Mutating a minibinder against 6-carboxy-5,6,7,8-tetrahydropterin synthase

An arginine near the end of a helix marks this site on the target, 6-carboxy-5,6,7,8-tetrahydropterin synthase from Candidatus Hadarchaeia. It offers the 70-residue binder a charged tip and a long stem to lean on, and a proline-containing loop follows close behind. All structures and binding effects here come from prediction, not measurement.

Target sequence: MLIEFTKGLGFSASHFIIGHKKCEHLHGHNWRVGVTVEGEPDERGLVVDFFDLESFLKSLCDSYDHRLLLPENNSSLKRLLEGESTRISVHGREFEFPSEDVVWLPVVNTTVEEFARVIADEMLRNLLPYPNVRRITVWVEESPGQSATEKRQVKA

Starting binder: QTIAEYLRKLLKLAERVLKLLKKMKGPIAKYEKKLANNYAKYAKKVKDQDRLKMMIKYLKEMKKKVKKAQ

Backbone model:
């Protein structure tokens, strides 16, 4: 059984792509997110309660919303100061932000491909307790027609 | 270790993590609270040792992250 949750959930976030001429300038998108869950219905006829699925995805999106997303694993990014402010350097350019405005992602670059992987991993974390879930597919859209899809298998 | 032993470890860890998260504000803390509460709520229905181990792994990672933020 395949269920889809593609209600207009997403987040407004800024980023840059390190080592990319145009996209290394600070900018942002209204990112959109959807999830598909494959599994067997339980004794109540549910694969996953849609309220639970919406709640997980919305809470995750809210954690990125109105934030600057930074790549924790980028080798060119230097963390110069971390406290009330976050100061960084990348290829000779320095930035400073209030630390509460920054979200670090475990990615090498803040690309739509890496966001799809991170969000898929987070949805897997949320869905591990559901024994009837076998596969999770996450879709992330940077802008209309520019998206990435990532799949996760839940081991039997 | 048995499924029952993993379940006991998971529930104890979730309780400790939730205690730490109770002191925190913001949308990241809200998200992590929701995940940890969900683990505690549904863990008894998980009959797969590997899933319980992964849930414990994620709770340990969450605890480390929360302590780092304090």
């Amino acid at each position: 059984m395949l269920i889809e949750f593609t209600k207009g959930l997403g987040f407004s976030a800024s980023h840059f792509i390190i080592g990319h001429k145009k996209c290394e300038h600070l900018h942002g998108h209204n990112w959109r997110v959807g999830v598909t869950v494959e599994g067997e219905p339980d004794e109540r006829g549910l694969v996953v309660d849609f309220f639970d699925l919406e709640s997980f995805l919305k809470s995750l999106c809210d954690s990125y919303d109105h934030r600057l997303l930074l790549p924790e694993n980028n080798s060119s990014l230097k963390r110069l100061l971390e406290g009330e402010s976050t100061r960084i350097s990348v290829h000779g350019r320095e930035f400073e932000f209030p630390s509460e405005d920054v979200v670090w992602l475990p990615v090498v670059n803040t690309t739509v491909e890496e966001f799809a992987r991170v969000i898929a991993d987070e949805m897997l974390r949320n869905l591990l307790p559901y024994p009837n879930v076998r596969r999770i597919t996450v879709w992330v859209e940077e802008s209309p027609g520019q998206s990435a899809t990532e799949k996760r298998q839940v081991k039997a | 270790q048995t499924i029952a032993e993993y379940l006991r470890k998971l529930l104890k860890l979730a309780e400790r993590v939730l205690k730490l998260l109770k002191k925190m504000k913001g949308p990241i803390a809200k998200y992590e609270k929701k995940l940890a509460n969900n683990y505690a709520k549904y863990a008894k229905k998980v009959k797969d040792q590997d899933r319980l181990k992964m849930m414990i792994k994620y709770l340990k990672e969450m605890k480390k992250k929360v302590k780092k933020a304090q």

Each candidate is made from the template, meaning the best design so far.

Does Tyr39Gln favour or disfavour binding to the target?

Result: It is predicted to disfavour binding strongly. In the binder's second helix, Tyr39 hydrogen-bonds to the backbone of target Arg125 and rests against that residue and Pro129. The candidate has no reliable modelled placement, suggesting that glutamine cannot replace the ring's reach and packing surface.

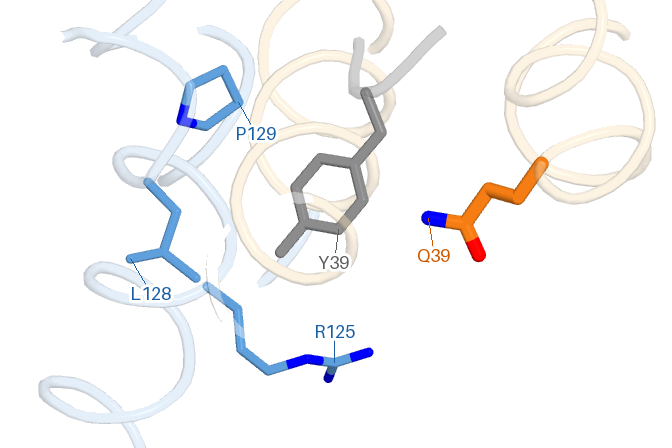
Tyr39Gln overlaid on the template's pose, with the old side chain gray, the new one orange and target Arg125, Leu128 and Pro129 blue. Only one of the repeated predictions is pictured each time, with dashes for its possible hydrogen bonds; some don't hold up in repeat predictions, and the text doesn't count them.

How does Asp48Ser affect the thermodynamic favourability of binding?

Result: It is essentially unaffected in the prediction. Binder Asp48, in a loop, only grazes target Lys155 and Ala156, and serine still brushes Ala156. There seems little to lose.

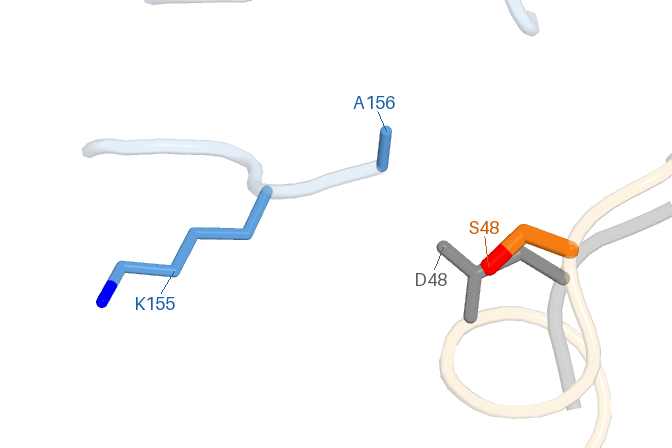
Asp48Ser beside target Lys155 and Ala156.

If I order Glu32Ser/Asp48Ile, should I expect better or worse binding than the template's?

Result: Far worse; predicted binding drops sharply. Binder Glu32 forms a salt bridge with target Arg125 that serine cannot make, while Asp48 is peripheral. No dependable complex emerges. The missing charge at 32 is a plausible cause, but isoleucine may also contribute.

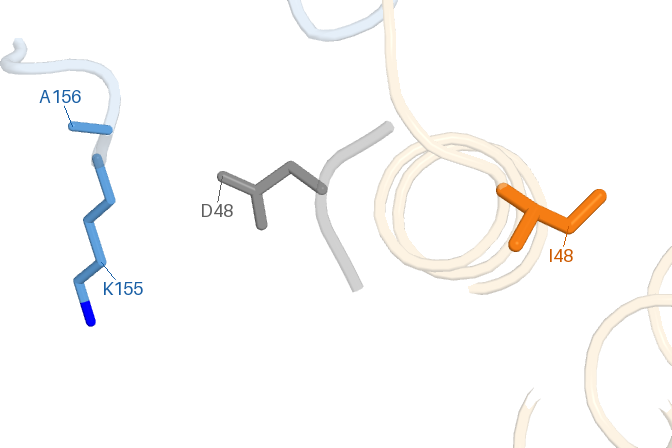
Asp48Ile overlaid on the template's pose, near target Lys155 and Ala156.

Does Pro27Arg/Arg51Tyr leave binding better or worse than the template's?

Result: Much worse, as modelled. From the binder's third helix, Arg51 hydrogen-bonds to the target backbone at Leu128, Tyr130 and Val133 and lies against Pro131 and Val154. Tyrosine merely leans on target Lys155. At binder position 27, arginine trades proline's contact with target Ser63 for backbone hydrogen bonds to Asp62 and Asp65, but presses against the similarly charged Arg67. Either the lost network or the repulsion could be responsible.

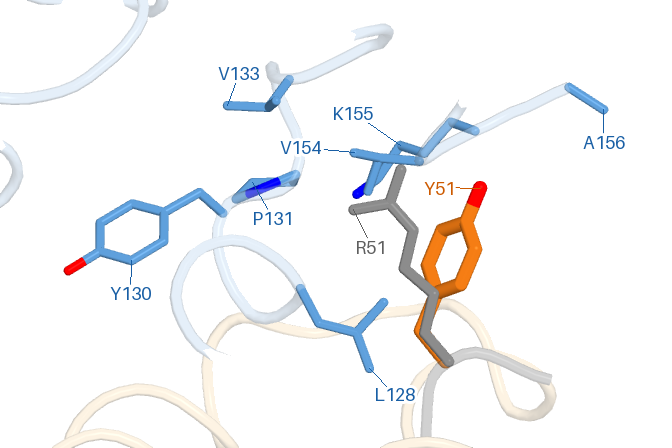
Arg51Tyr with target Leu128, Tyr130, Pro131, Val133, Val154 and Lys155.

Is binding favoured or disfavoured by Tyr39Gln/Arg51Leu?

Result: It is heavily disfavoured in the prediction. Leucine cannot supply binder Arg51's hydrogen bonds to the target loop, and the candidate finds no convincing position. Tyr39Gln was already very damaging alone, so leucine's own cost is unknown.

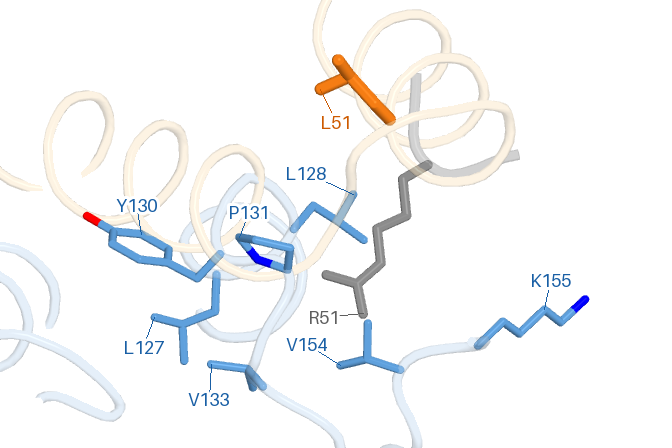
Arg51Leu overlaid on the template's pose, with target residues including Leu128, Tyr130 and Val133.

What happens to the favourability of binding with Val46Glu/Tyr58Asn?

Result: It is computed to stay about level. Binder position 46 loses its contact with target Pro129, and Asn58 only skims target Arg125 and Leu128, where tyrosine packed. Binder Arg51 gains packing against target Leu128 but loses its hydrogen bond to Val133. The old contacts may be dispensable, or the effects may offset each other.

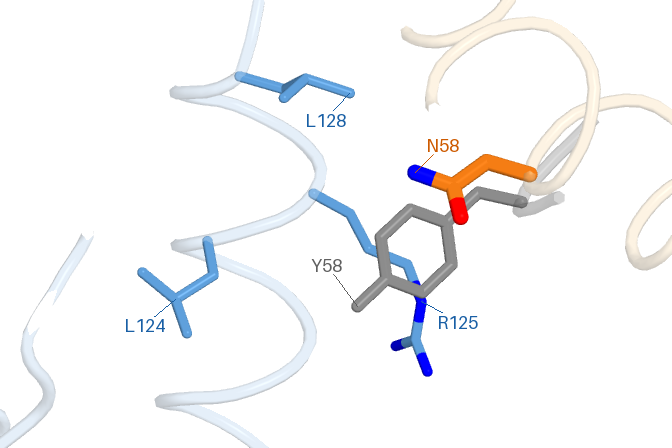
Tyr58Asn beside target Leu124, Arg125 and Leu128.

Suppose I order Pro27Asn: does it bind better or worse than the template?

Result: Neither; predicted binding is about the same. Proline's contact with target Ser63 gives way to packing and a backbone hydrogen bond at Asp62. Binder Lys65 also approaches the like charge of target Arg125, perhaps cancelling any gain.

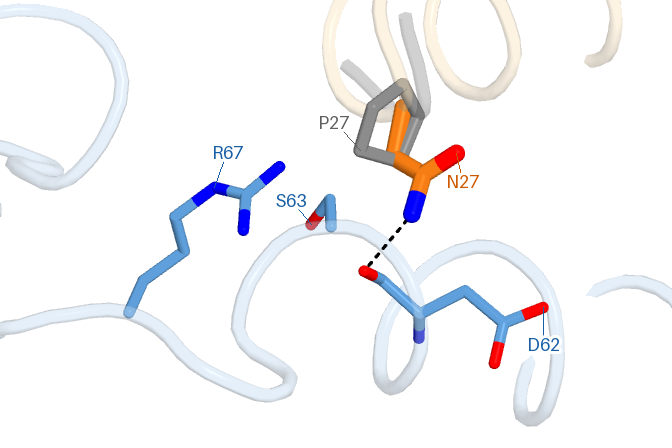
Pro27Asn with target Asp62, Ser63 and Arg67.

Is the binder left better or worse off by Met55Trp?

Result: Far worse in predicted binding. Binder Met55 nestles against target Leu128 and Pro129, and with tryptophan no trustworthy arrangement is found. A rigid double ring probably cannot fit where flexible methionine does.

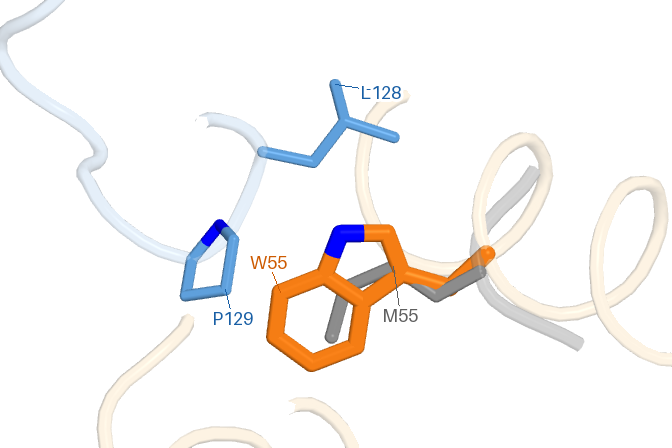
Met55Trp overlaid on the template's pose, against target Leu128 and Pro129.

Does Leu35Lys favour or disfavour binding?

Result: It is predicted to do neither. Binder Leu35 lies against target Arg125, whereas lysine forms a salt bridge with target Glu122 and touches Asn126. This looks like an even exchange of nonpolar contact for charge pairing.

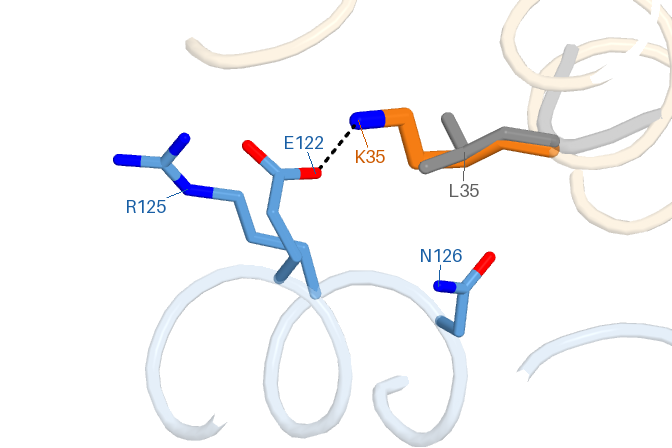
Leu35Lys among target Glu122, Arg125 and Asn126.

How is the favourability of binding affected by Tyr58Thr?

Result: It goes up in the prediction, and this candidate becomes the template. Threonine keeps tyrosine's contact with target Arg125 but gives up Leu128, and binder Glu61 gains a salt bridge to that arginine. Removing the ring may let the charges meet. Small size alone seems insufficient, since asparagine here, alongside Val46Glu, brought neither the bridge nor an improvement.

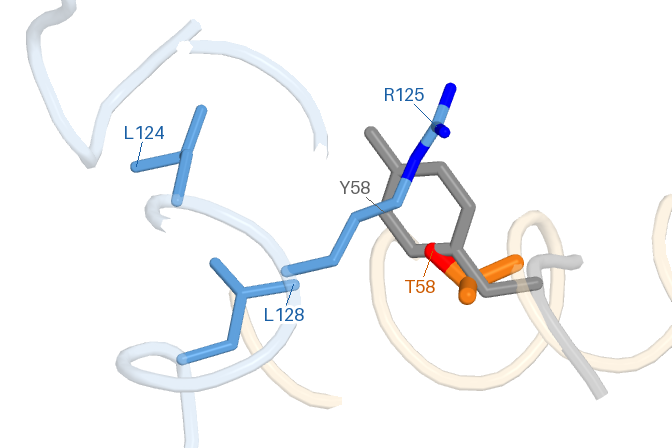
Tyr58Thr beside target Leu124, Arg125 and Leu128.

Would ordering Lys53Arg get me a better or worse binder?

Result: Neither; expected binding is about the same. Neither side chain at binder position 53 makes lasting contact with the target, and the charge is conserved.

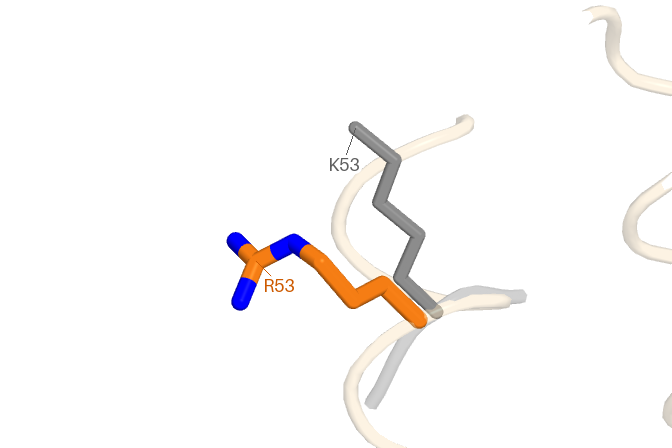
Lys53Arg, with no target residue near enough to draw.

Does Ile28Gln/Tyr42Asn leave binding better or worse than the template's?

Result: Better, as modelled, and both mutations join Tyr58Thr in the template. Binder Gln28 retains isoleucine's packing against target Val103 and adds a hydrogen bond to the Ser63 backbone. Binder Asn42 settles against target Pro129, where tyrosine only brushed Pro129 and Tyr130. Elsewhere, binder Asn38 gains a hydrogen bond to the backbone of target Asn126, while binder Pro27 leaves target Ser63. The added hydrogen bonds may explain the gain, but neither mutation was tested alone.

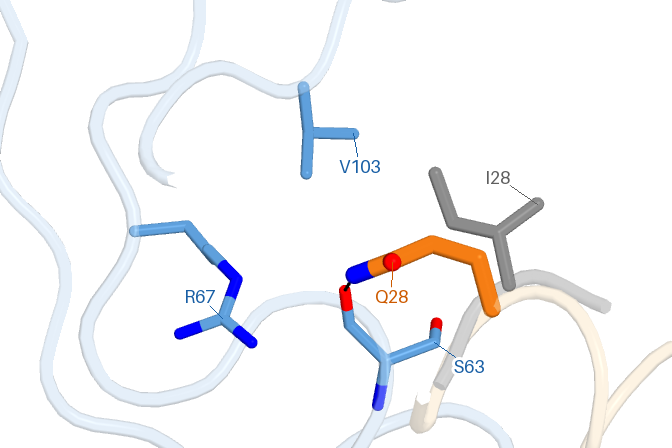
Ile28Gln with target Ser63, Arg67 and Val103.

On this template, does Asp48Ser favour or disfavour binding?

Result: It does neither, according to the prediction. Serine again loses the faint contact with target Lys155 and keeps that with Ala156. Binder Arg51 adds a hydrogen bond to the backbone of target Lys155, without evident benefit.

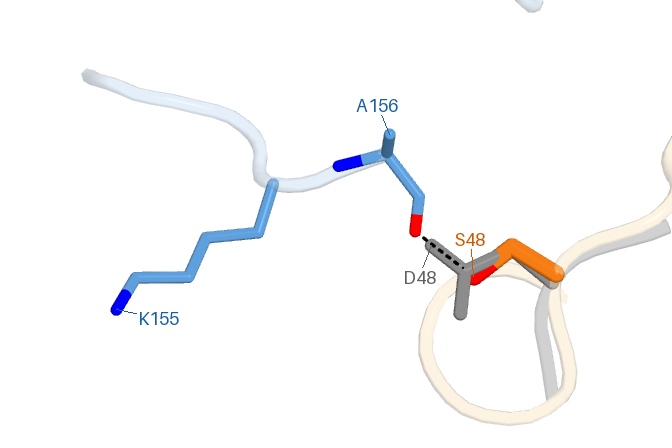
Asp48Ser near target Lys155 and Ala156.

How does Lys30Arg/Asp50Glu change the favourability of binding?

Result: It is computed to be roughly unchanged. Binder position 30 still only grazes target Ser59, and position 50 still has no consistent target partner. Binder Leu35 loses its packing against target Arg125, apparently at little cost.

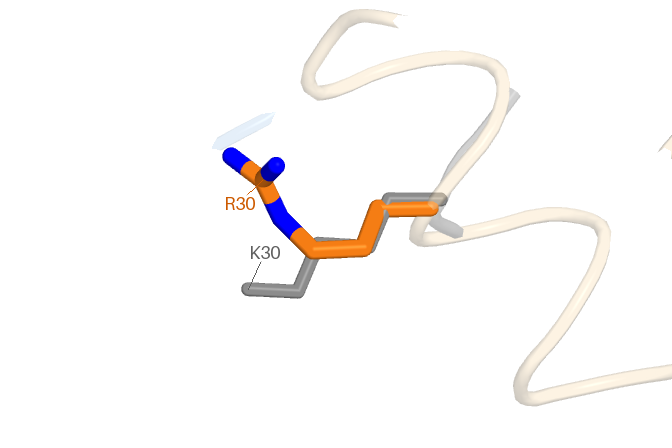
Lys30Arg, with no target residue within drawing range.

If I order Gln1Met, is binding likely to be better or worse?

Result: Neither; the prediction is about the same. The binder's first residue has no stable contact with the target in either form.

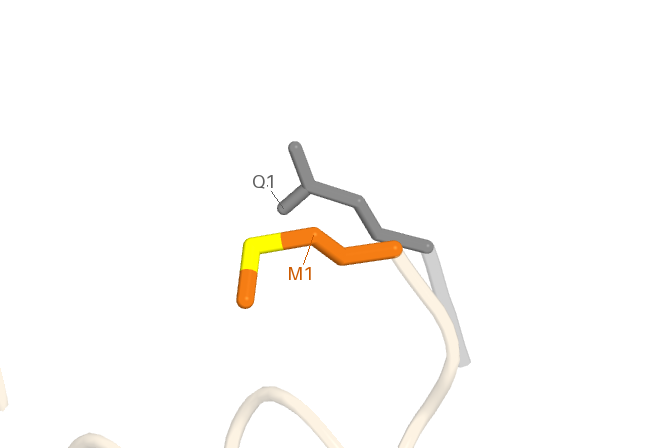
Gln1Met, with no target residue close enough to show.

Does Arg16Lys/Asp48Ser leave binding better or worse?

Result: Neither; modelled binding looks about equal. Position 16, in the binder's first helix, stays out of the interface, and position 48 remains in glancing contact with target Lys155 and Ala156.

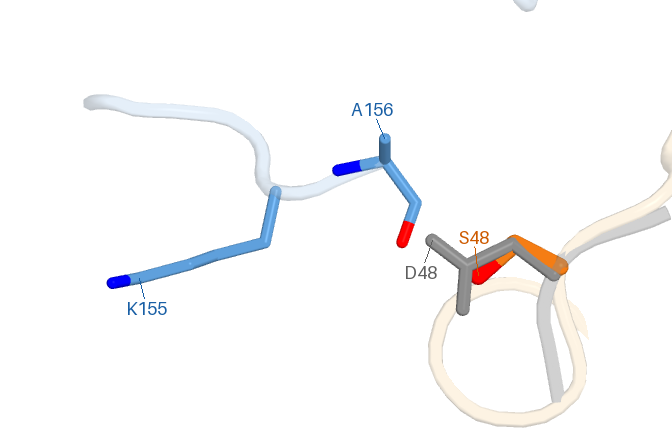
Asp48Ser alongside target Lys155 and Ala156.

The best design overall carries Ile28Gln/Tyr42Asn/Tyr58Thr. It is predicted to bind far better than the starting binder, with a confidently modelled interface.

Final sequence: QTIAEYLRKLLKLAERVLKLLKKMKGPQAKYEKKLANNYAKNAKKVKDQDRLKMMIKTLKEMKKKVKKAQ

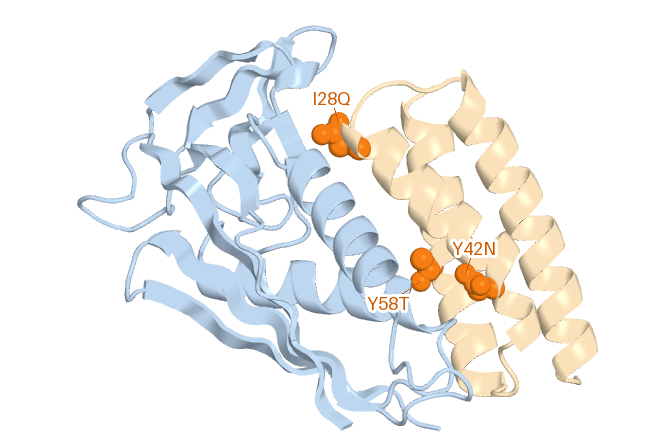
The final complex, with the target pale blue, the binder pale orange and the mutated side chains as orange spheres.

What does this target want from a binder?

The predictions favour side chains from the second and third helices that pack around target Arg125, Leu128 and Pro129 and hydrogen-bond to exposed backbone. Single mutations best support a tyrosine at binder position 39 and a flexible, nonpolar methionine at 55. Paired mutations also suggest keeping binder Arg51, a long hydrogen-bond donor, and Glu32, although its salt bridge is not among the final contacts. Binder Tyr31, Lys34 and Asn38 extend the interface over the target helix bearing Phe56 and Ser59, but were never varied.

The predictions also favour compact threonine at binder position 58 and the amides Gln28 and Asn42 taken together. They argue against glutamine at 39, a bulky ring at 55 and, less certainly, a positive charge at 27 beside target Arg67. The substitutions tried at peripheral binder positions 1, 16, 30, 50 and 53, and serine at 48, make little predicted difference.